# Fitting a nanobody to a bacterial peptidase

How does a binder engage a surface that is partly greasy and partly charged? The site on this bacterial peptidase mixes leucines and a tryptophan with acidic and basic residues across helices, strands and loops. Covering nonpolar atoms is generally favorable, but a polar group stripped of its water needs a new partner.

The target sequence: MNPMLVSRFRRILALLESAETLEDMNLPGLCLHQLKGNRRGTWAVKVSGNWHVTFRLKEGDIIDVDYEDYH

The starting binder, a nanobody of 119 residues: QVQLAETGGGLVQPGGARTLSCAASESLSRFYSMGWYRQAPGKPRELVAEINFLGETDYGDSLKGRFTISRDNAANTVNLQMNNLAPEDTALYYCNARDLRIRSNKSYWGQGTQVTVSS

Structure prediction before any mutation:
């Protein structure tokens, strides 16, 4: 994995662990958004290119953190 | 203590239109999501429309593009414009709001407003 991508990925994970509100995730370049349709309730931030970190909110926690290629 | 108050329900003729309004007791900036759900007797509650704090919207599959959700931050309300109403739209319509704070995991509901579509 590209060293710059590893660094960005680690910063995103740290943000997920420290965030108090969803607005804390709404930073320039992260392109925070909610998925639609059958994935409604899943949120995404951009890592690089088409790659995103996805996650959900349940019972006071961030869950189902995953790393996805958008095509 | 968040309170949500729905208004705008009532009796409407088929093909008619109606606007529902949900007033929040606190600033809309407190919520990451607000929306409308409906429940007809003997059926599960279903999503009608949702708008999140980024302005993104989502709608229930059965609405055929007839409904539009909007947010009015100055009035502290979330509105649902319903067009071309049919008897199957008869239901109790609920306003919902979800707390912006991740770890609160709180969801707030109004008492509901009845929309009845009769021929």
């Amino acid at each position: 994995m590209n060293p710059m991508l590893v660094s960005r990925f680690r910063r995103i994970l740290a943000l997920l662990e420290s965030a108090e509100t969803l607005e804390d995730m709404n930073l320039p370049g992260l392109c925070l958004h909610q998925l639609k349709g059958n994935r409604r309730g899943t949120w995404a931030v951009k890592v690089s290119g088409n790659w995103h970190v996805t996650f959900r909110l349940k019972e006071g926690d961030i869950i189902d953190v995953d790393y996805e290629d958008y095509h | 203590q968040v309170q949500l108050a729905e208004t705008g329900g009532g009796l409407v003729q088929p093909g008619g239109a109606r606007t529902l309004s949900c007033a929040a007791s606190e600033s809309l900036s407190r919520f990451y999501s607000m929306g409308w759900y409906r429940q007809a007797p003997g059926k599960p509650r279903e999503l009608v429309a949702e708008i999140n704090f980024l302005g993104e919207t989502d709608y229930g599959d059965s609405l055929k593009g007839r409904f539009t959700i909007s947010r009015d931050n100055a009035a502290n309300t979330v509105n649902l414009q319903m067009n071309n109403l049919a008897p199957e739209d008869t239901a109790l319509y609920y306003c919902n709001a979800r707390d912006l704070r991740i770890r609160s995991n709180k969801s707030y509901w109004g008492q509901g407003t009845q929309v009845t579509v009769s021929s």

All structures and binding outcomes here come from computation, not measurement. Residues are numbered sequentially along each chain rather than by an antibody scheme, and CDR1 to CDR3 are the binder's variable loops. In each round, a script mutates the running best, which at first is the starting design.

## Round 1: N52→Y

The starting design has no reliable placement on the target, so its contacts are unknown. What is N52→Y, which puts an aromatic ring in place of a small amide in the binder's CDR2, likely to do to binding?

Likely diminish it. The variant cannot be placed reliably either, so no contact explains the result, and the mutation is dropped.

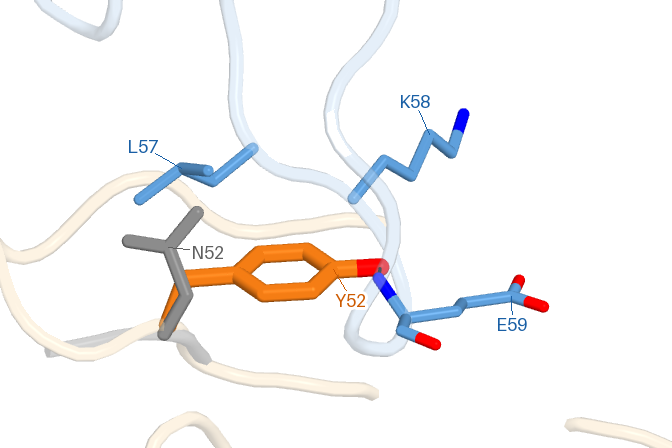
N52→Y near target L57, K58 and E59, with the old binder laid onto the new pose, the old side chain gray, the new one orange and target residues blue. Throughout, dashed lines are the polar contacts of just the one model drawn; the text goes by what most predictions agree on, which may be fewer bonds.

## Round 2: F53→I/R101→S

This pair removes an aromatic ring from CDR2 and a positive charge from CDR3, neither with known contacts. True or false: F53→I/R101→S is predicted to favor binding over the running best.

False; it is predicted to disfavor binding and is discarded. The pose remains uncertain, and the two effects cannot be separated.

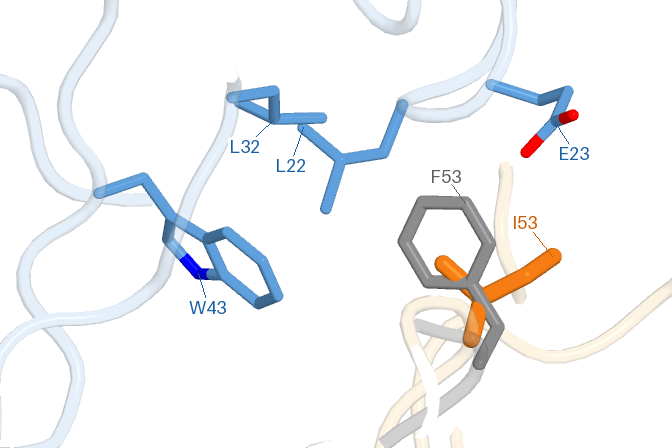
F53→I with target L22, E23, L32 and W43.

## Round 3: E56→H

The binder's E56 is a CDR2 acid with no established partner. True or false: E56→H is expected to make the nanobody a weaker binder.

True, it is modelled as weaker, so E56 stays. Histidine removes a negative charge, but without a trustworthy pose the cause is unclear.

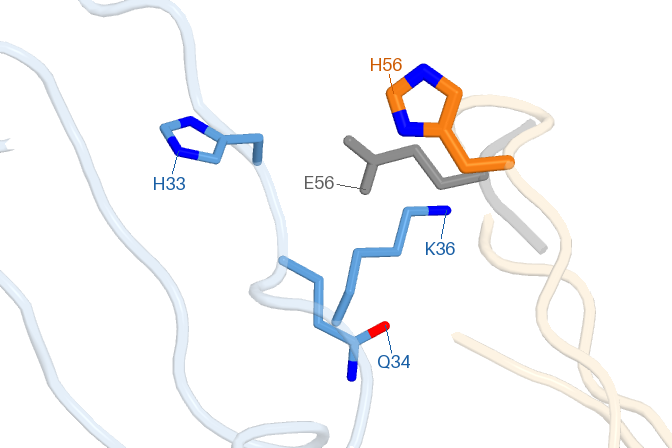
E56→H with target H33, Q34 and K36.

## Round 4: L54→V/R103→Y

These mutations shorten a CDR2 leucine and make a CDR3 arginine aromatic, both at positions whose contacts are unknown. What is L54→V/R103→Y likely to do to binding?

Likely diminish it, and neither mutation is kept. The complex is still too uncertain to suggest why.

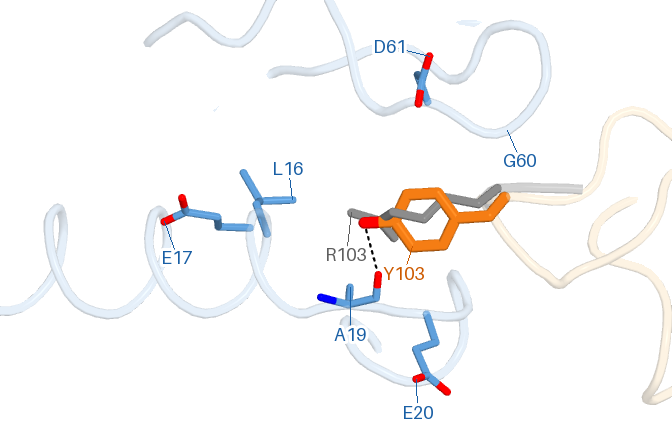
R103→Y with target L16, E17, A19, E20, G60 and D61.

## Round 5: E50→R/D58→V

Two CDR2 acids with no assigned partners give way to a basic residue and a nonpolar one. True or false: E50→R/D58→V would favor binding in the model.

False; predicted binding suffers, and both acids stay. The binder becomes more positive, but no dependable structure links that shift to the result.

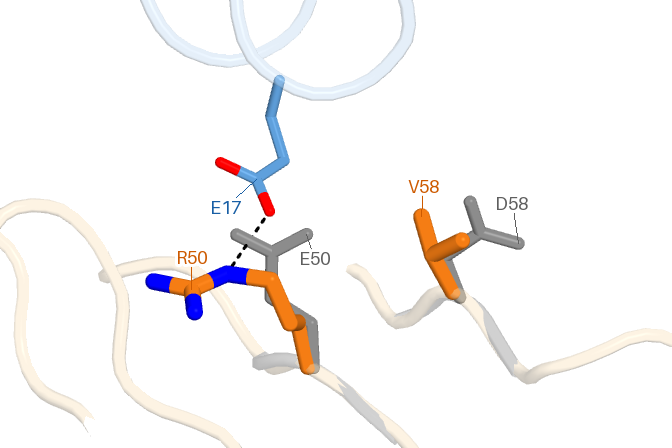
E50→R/D58→V with target E17, the old binder laid onto the new pose.

## Round 6: I102→Y

The binder's I102 is a branched, nonpolar CDR3 residue whose neighbors on the target are undetermined. True or false: I102→Y weakens predicted binding.

True, so I102 remains. Tyrosine is bulkier and more polar, though the unsettled pose cannot show whether either property matters.

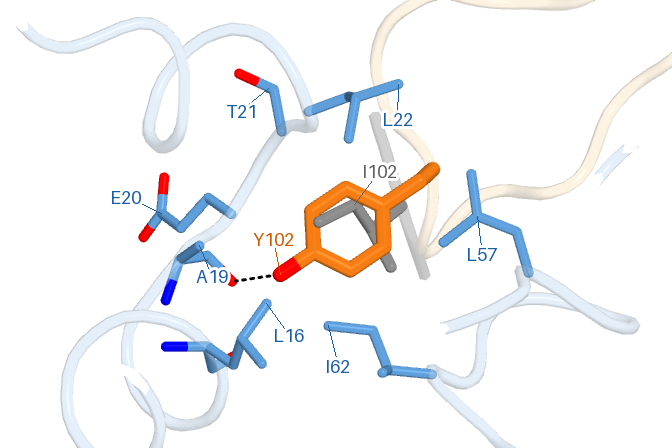
I102→Y with target A19, E20, T21, L22, L57 and I62.

## Round 7: L100→S

Here a CDR3 leucine with no known contacts becomes a small residue bearing a hydroxyl. What is L100→S likely to do to binding?

Likely enhance it greatly, and this variant becomes the running best. The nanobody now takes a well-defined pose. Its S100 forms a backbone-to-backbone hydrogen bond with target L22 and also hydrogen-bonds to target E23. A small side chain probably lets CDR3 approach this helix closely, while the hydroxyl offers the acid a partner that leucine cannot.

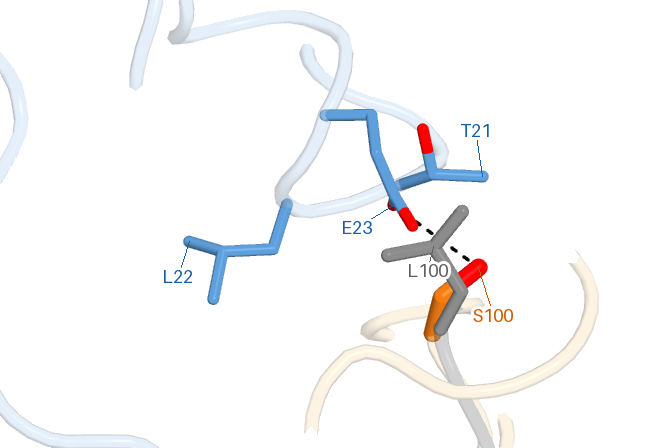
L100→S with target T21, L22 and E23.

## Round 8: S33→N

The binder's S33, in CDR1, makes no consistent contact with the target. True or false: relative to the running best, S33→N is predicted to favor binding.

False; predicted binding is about the same, and S33 stays. N33 only grazes target Q34 and W43. Elsewhere, binder D58 shifts its packing from target R40 to K36, binder E50 settles against R40, and binder R98 no longer sits close to that like charge. These rearrangements apparently bring little net benefit.

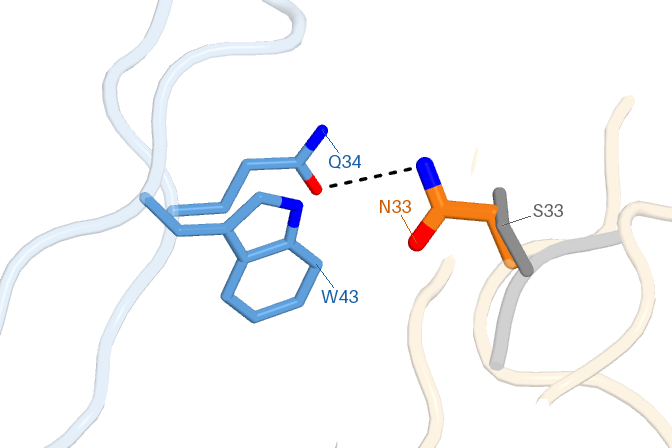
S33→N with target Q34 and W43.

## Round 9: L54→I

In CDR2, the binder's L54 rests against target L32. True or false: L54→I, which only moves a branch of the side chain, is expected to weaken binding.

True, it is predicted to be weaker, and L54 stays. I54 still meets target L32, so the contacts do not explain the loss. Branching nearer the backbone may fit less comfortably.

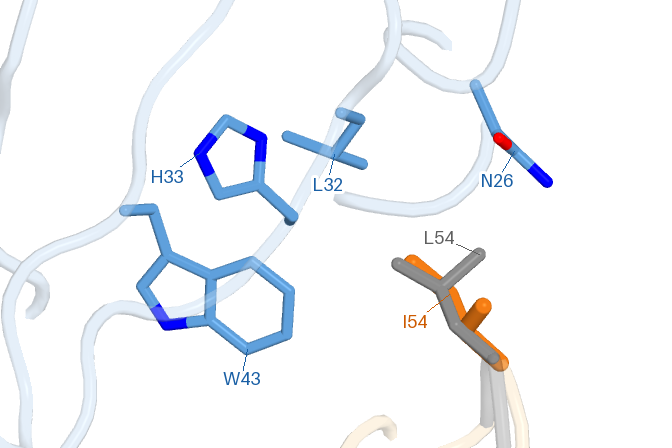
L54→I with target N26, L32, H33 and W43.

## Round 10: F53→Y

The binder's F53, in CDR2, nestles among target L22, E23, N26, L32 and W43. What is F53→Y, which adds a hydroxyl to the ring, likely to do to binding?

Likely diminish it sharply, so F53 is retained. The variant loses its reliable placement. The ring's partly nonpolar surroundings may offer neither room nor a suitably placed hydrogen-bond partner for the hydroxyl.

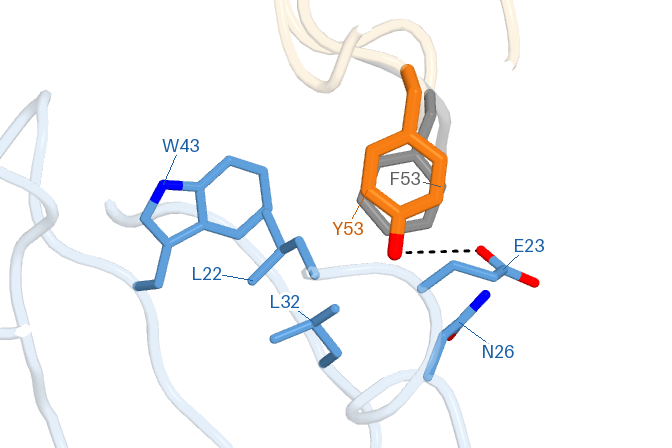
F53→Y with target L22, E23, N26, L32 and W43.

## Round 11: S100→G

The binder's S100 hydrogen-bonds to target E23 and to the backbone of target L22. True or false: removing its side chain with S100→G would favor predicted binding.

False; it would disfavor it, and S100 stays. G100 keeps the backbone bond to L22 but loses the bond to E23, while binder N105 gains one to the backbone of target E59. Comparing leucine, serine and glycine suggests that small size permits the pose and the hydroxyl improves on it. Glycine's flexibility may also carry a cost.

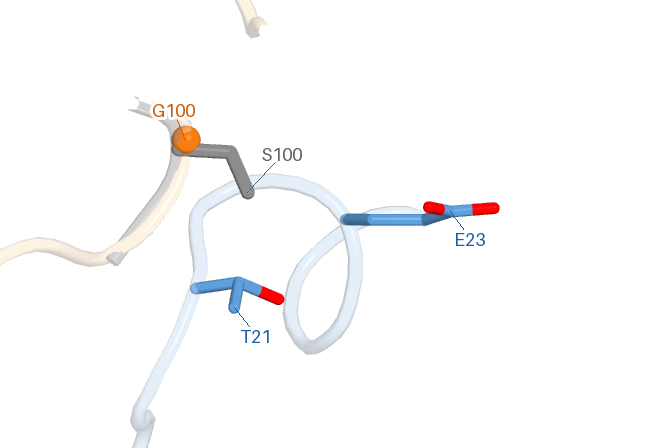
S100→G with target T21 and E23.

## Round 12: N105→Q

In CDR3, the binder's N105 lies against target L57 and E59. True or false: lengthening this amide with N105→Q makes a weaker binder in the model.

False; its predicted binding barely shifts, and the mutation is not kept. Q105 touches target L57, K58, E59 and G60 and hydrogen-bonds to the backbones of target K58 and D61. The cost of ordering and dehydrating a longer polar side chain may cancel what those contacts earn.

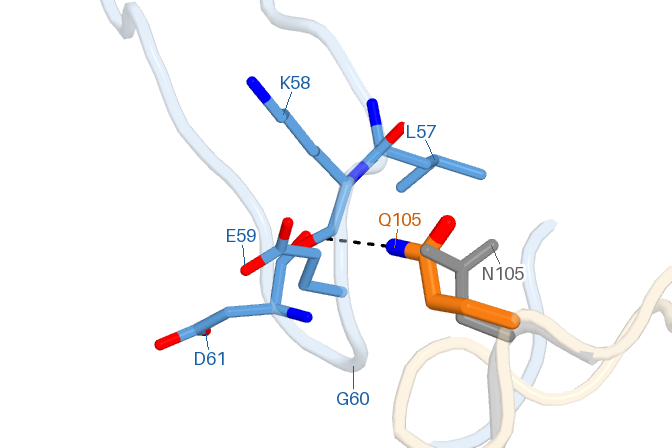
N105→Q with target L57, K58, E59, G60 and D61.

## Round 13: N105→G

The same binder asparagine, next to target L57 and E59, now loses its side chain entirely. What is N105→G likely to do to binding?

Likely enhance it, and G105 joins S100 in the running best. Glycine only brushes target E59 and G60. Elsewhere, binder S100 now meets target T21, binder E50 meets target R40, and binder R98 is no longer near R40's positive charge.

Glycine may let CDR3 settle in a way that neither amide allows. Similar changes around R40 bring no predicted gain in round 8, so they are unlikely to be the whole explanation.

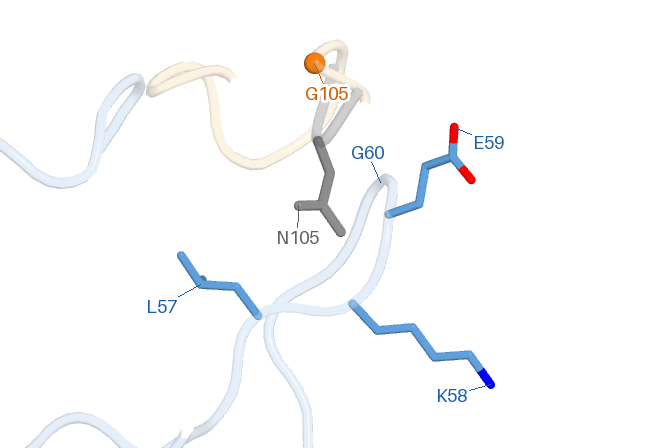
N105→G with target L57, K58, E59 and G60.

## Round 14: E56→H

In the running best, binder E56 lies against target H33 and hydrogen-bonds to the backbone of target Q34. True or false: in this setting, E56→H is predicted to favor binding.

False; it is predicted to disfavor binding, and E56 stays. H56 loses both contacts and merely skims target K36. Binder E50 also loses its packing against target R40, and binder D58 its bond to the backbone of target G37. Histidine probably cannot present a hydrogen-bond acceptor where glutamate does.

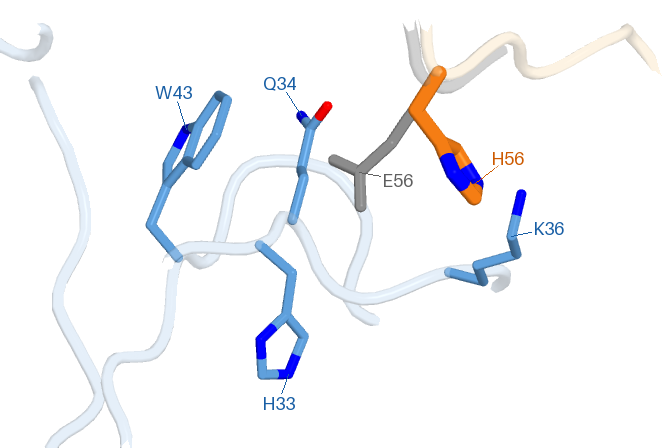
E56→H with target H33, Q34, K36 and W43.

## Round 15: L54→Q

A polar amide replaces the binder leucine that leans on target L32. True or false: L54→Q lowers predicted affinity.

True, and L54 is retained. Q54 hydrogen-bonds to target N26 and the backbone of L32. However, binder E56 loses its contacts with target H33 and Q34, and binder D58 its bond to target G37. The new bonds seem a poor trade for the lost interactions. Together with the isoleucine result, this suggests that both leucine's shape and its nonpolar character matter.

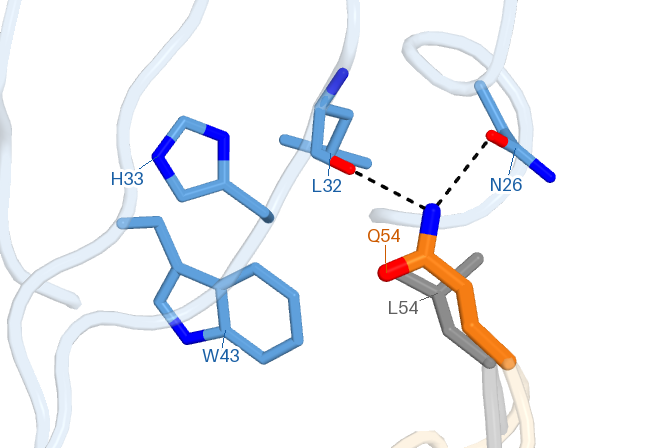
L54→Q with target N26, L32, H33 and W43.

## Round 16: D58→F/I102→L

Binder D58 lies against target R40, forms a salt bridge with it and hydrogen-bonds to the backbone of target G37. Binder I102 sits among target A19, E20, T21, L22, L57 and I62, pairing its backbone with that of E20. What is D58→F/I102→L likely to do to binding?

Likely enhance it greatly, and both mutations enter the running best. F58 gives up the aspartate's polar bonds and lies against target Q34, K36 and R40, while L102 keeps the isoleucine's partners. Binder R103 gains a backbone-to-backbone hydrogen bond with target G60, and binder E50 loses its packing against R40.

The ring may profit from covering the carbon stems of long polar side chains, and leucine may fit its hollow better. Neither mutation is tested alone, so the credit belongs to the pair.

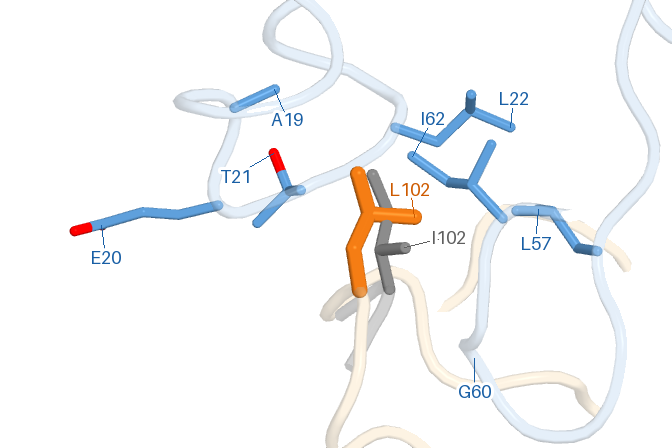
I102→L with target A19, E20, T21, L22, L57, G60 and I62.

## Round 17: R103→I

The binder's R103 hydrogen-bonds to the backbones of target L16, A19 and G60 and rests on target E17. True or false: R103→I would favor binding in the model.

False; predicted binding is far worse, and R103 stays. The variant has no dependable pose. Isoleucine lacks arginine's reach, charge and side-chain hydrogen-bond donors, which probably help secure CDR3 where the target's helix gives way to a loop.

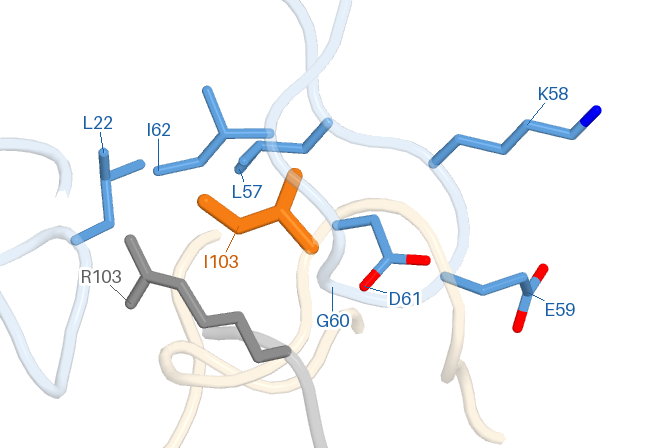
R103→I with target L22 and L57 through I62, the variant laid onto the earlier design's pose.

## Round 18: R30→G

The binder's R30, in CDR1, has no lasting contact with the target. True or false: R30→G is expected to make the nanobody a weaker binder.

True, it is predicted to be much weaker, so R30 stays. The pose becomes uncertain, and direct contacts offer no explanation. Glycine might loosen CDR1 and disturb neighboring residues that do reach the target.

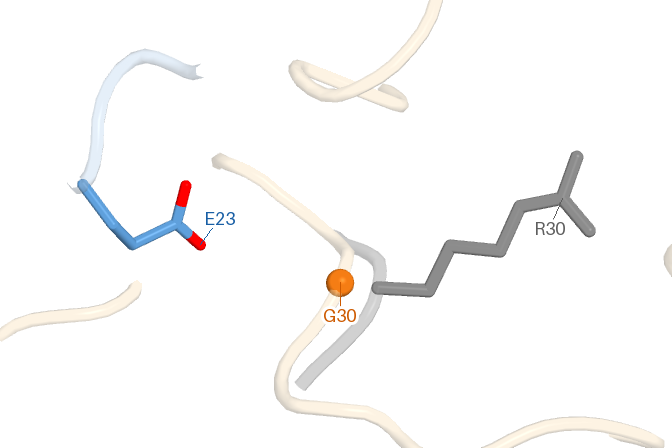
R30→G with target E23, the variant laid onto the earlier design's pose.

## Round 19: E56→D

Binder E56 touches target H33 and hydrogen-bonds to the backbone of target Q34. What is E56→D, which keeps the charge on a side chain one carbon shorter, likely to do to binding?

Likely diminish it severely, and E56 is kept. The variant can no longer be placed with confidence. Since histidine also fares poorly, the position seems to need an acceptor at glutamate's reach, with negative charge alone being insufficient.

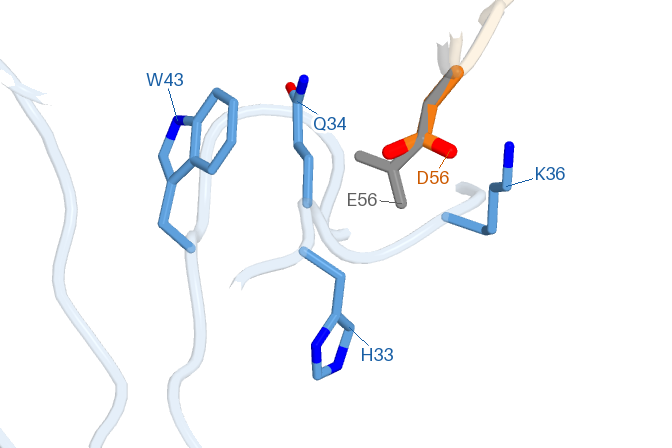
E56→D with target H33, Q34, K36 and W43, the variant laid onto the earlier design's pose.

## The resulting design

The overall best carries L100→S/N105→G/D58→F/I102→L. It is predicted to bind far better than the starting design, and its interface is modelled with confidence.

Its sequence: QVQLAETGGGLVQPGGARTLSCAASESLSRFYSMGWYRQAPGKPRELVAEINFLGETFYGDSLKGRFTISRDNAANTVNLQMNNLAPEDTALYYCNARDSRLRSGKSYWGQGTQVTVSS

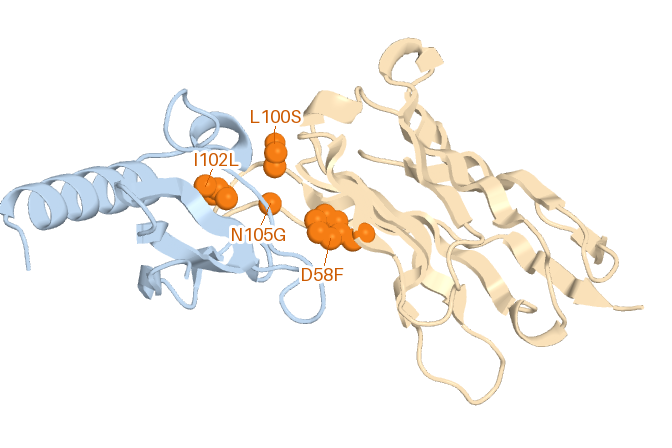
The whole final complex, with the target pale blue, the binder pale orange and the side chains that differ from the start as orange spheres.

## What does this target want from a binder?

The predictions favor a CDR3 that hydrogen-bonds directly to the target's backbone. Binder position 100 does best with a small hydroxyl side chain beside target L22 and E23. Position 102 places an aliphatic side chain among target L22, L57 and I62, and arginine at 103 reaches the backbone of target L16 and A19. At binder position 105, glycine is favored over either amide despite touching less.

In CDR2, the predictions favor phenylalanine at 53 against target L22, L32 and W43, leucine at 54 against target L32, and glutamate at 56 reaching the backbone of target Q34. Phenylalanine at 58 is favored in combination with leucine at 102.

Other binder residues complete the modelled interface, though their preferences are less well explored. Y32 covers target L22, W43 and L57, N52 touches target W43, and framework L47 meets target R40. Binder E50 forms a salt bridge with that arginine and a hydrogen bond with target Q34.

The predictions disfavor leucine at binder position 100, isoleucine at 103, glutamine at 54, histidine at 56 and glycine at 30, even though R30 makes no steady contact. They also disfavor the seemingly mild F53→Y, L54→I and E56→D, which suggests that this site rewards exact shape and reach more than general chemical resemblance.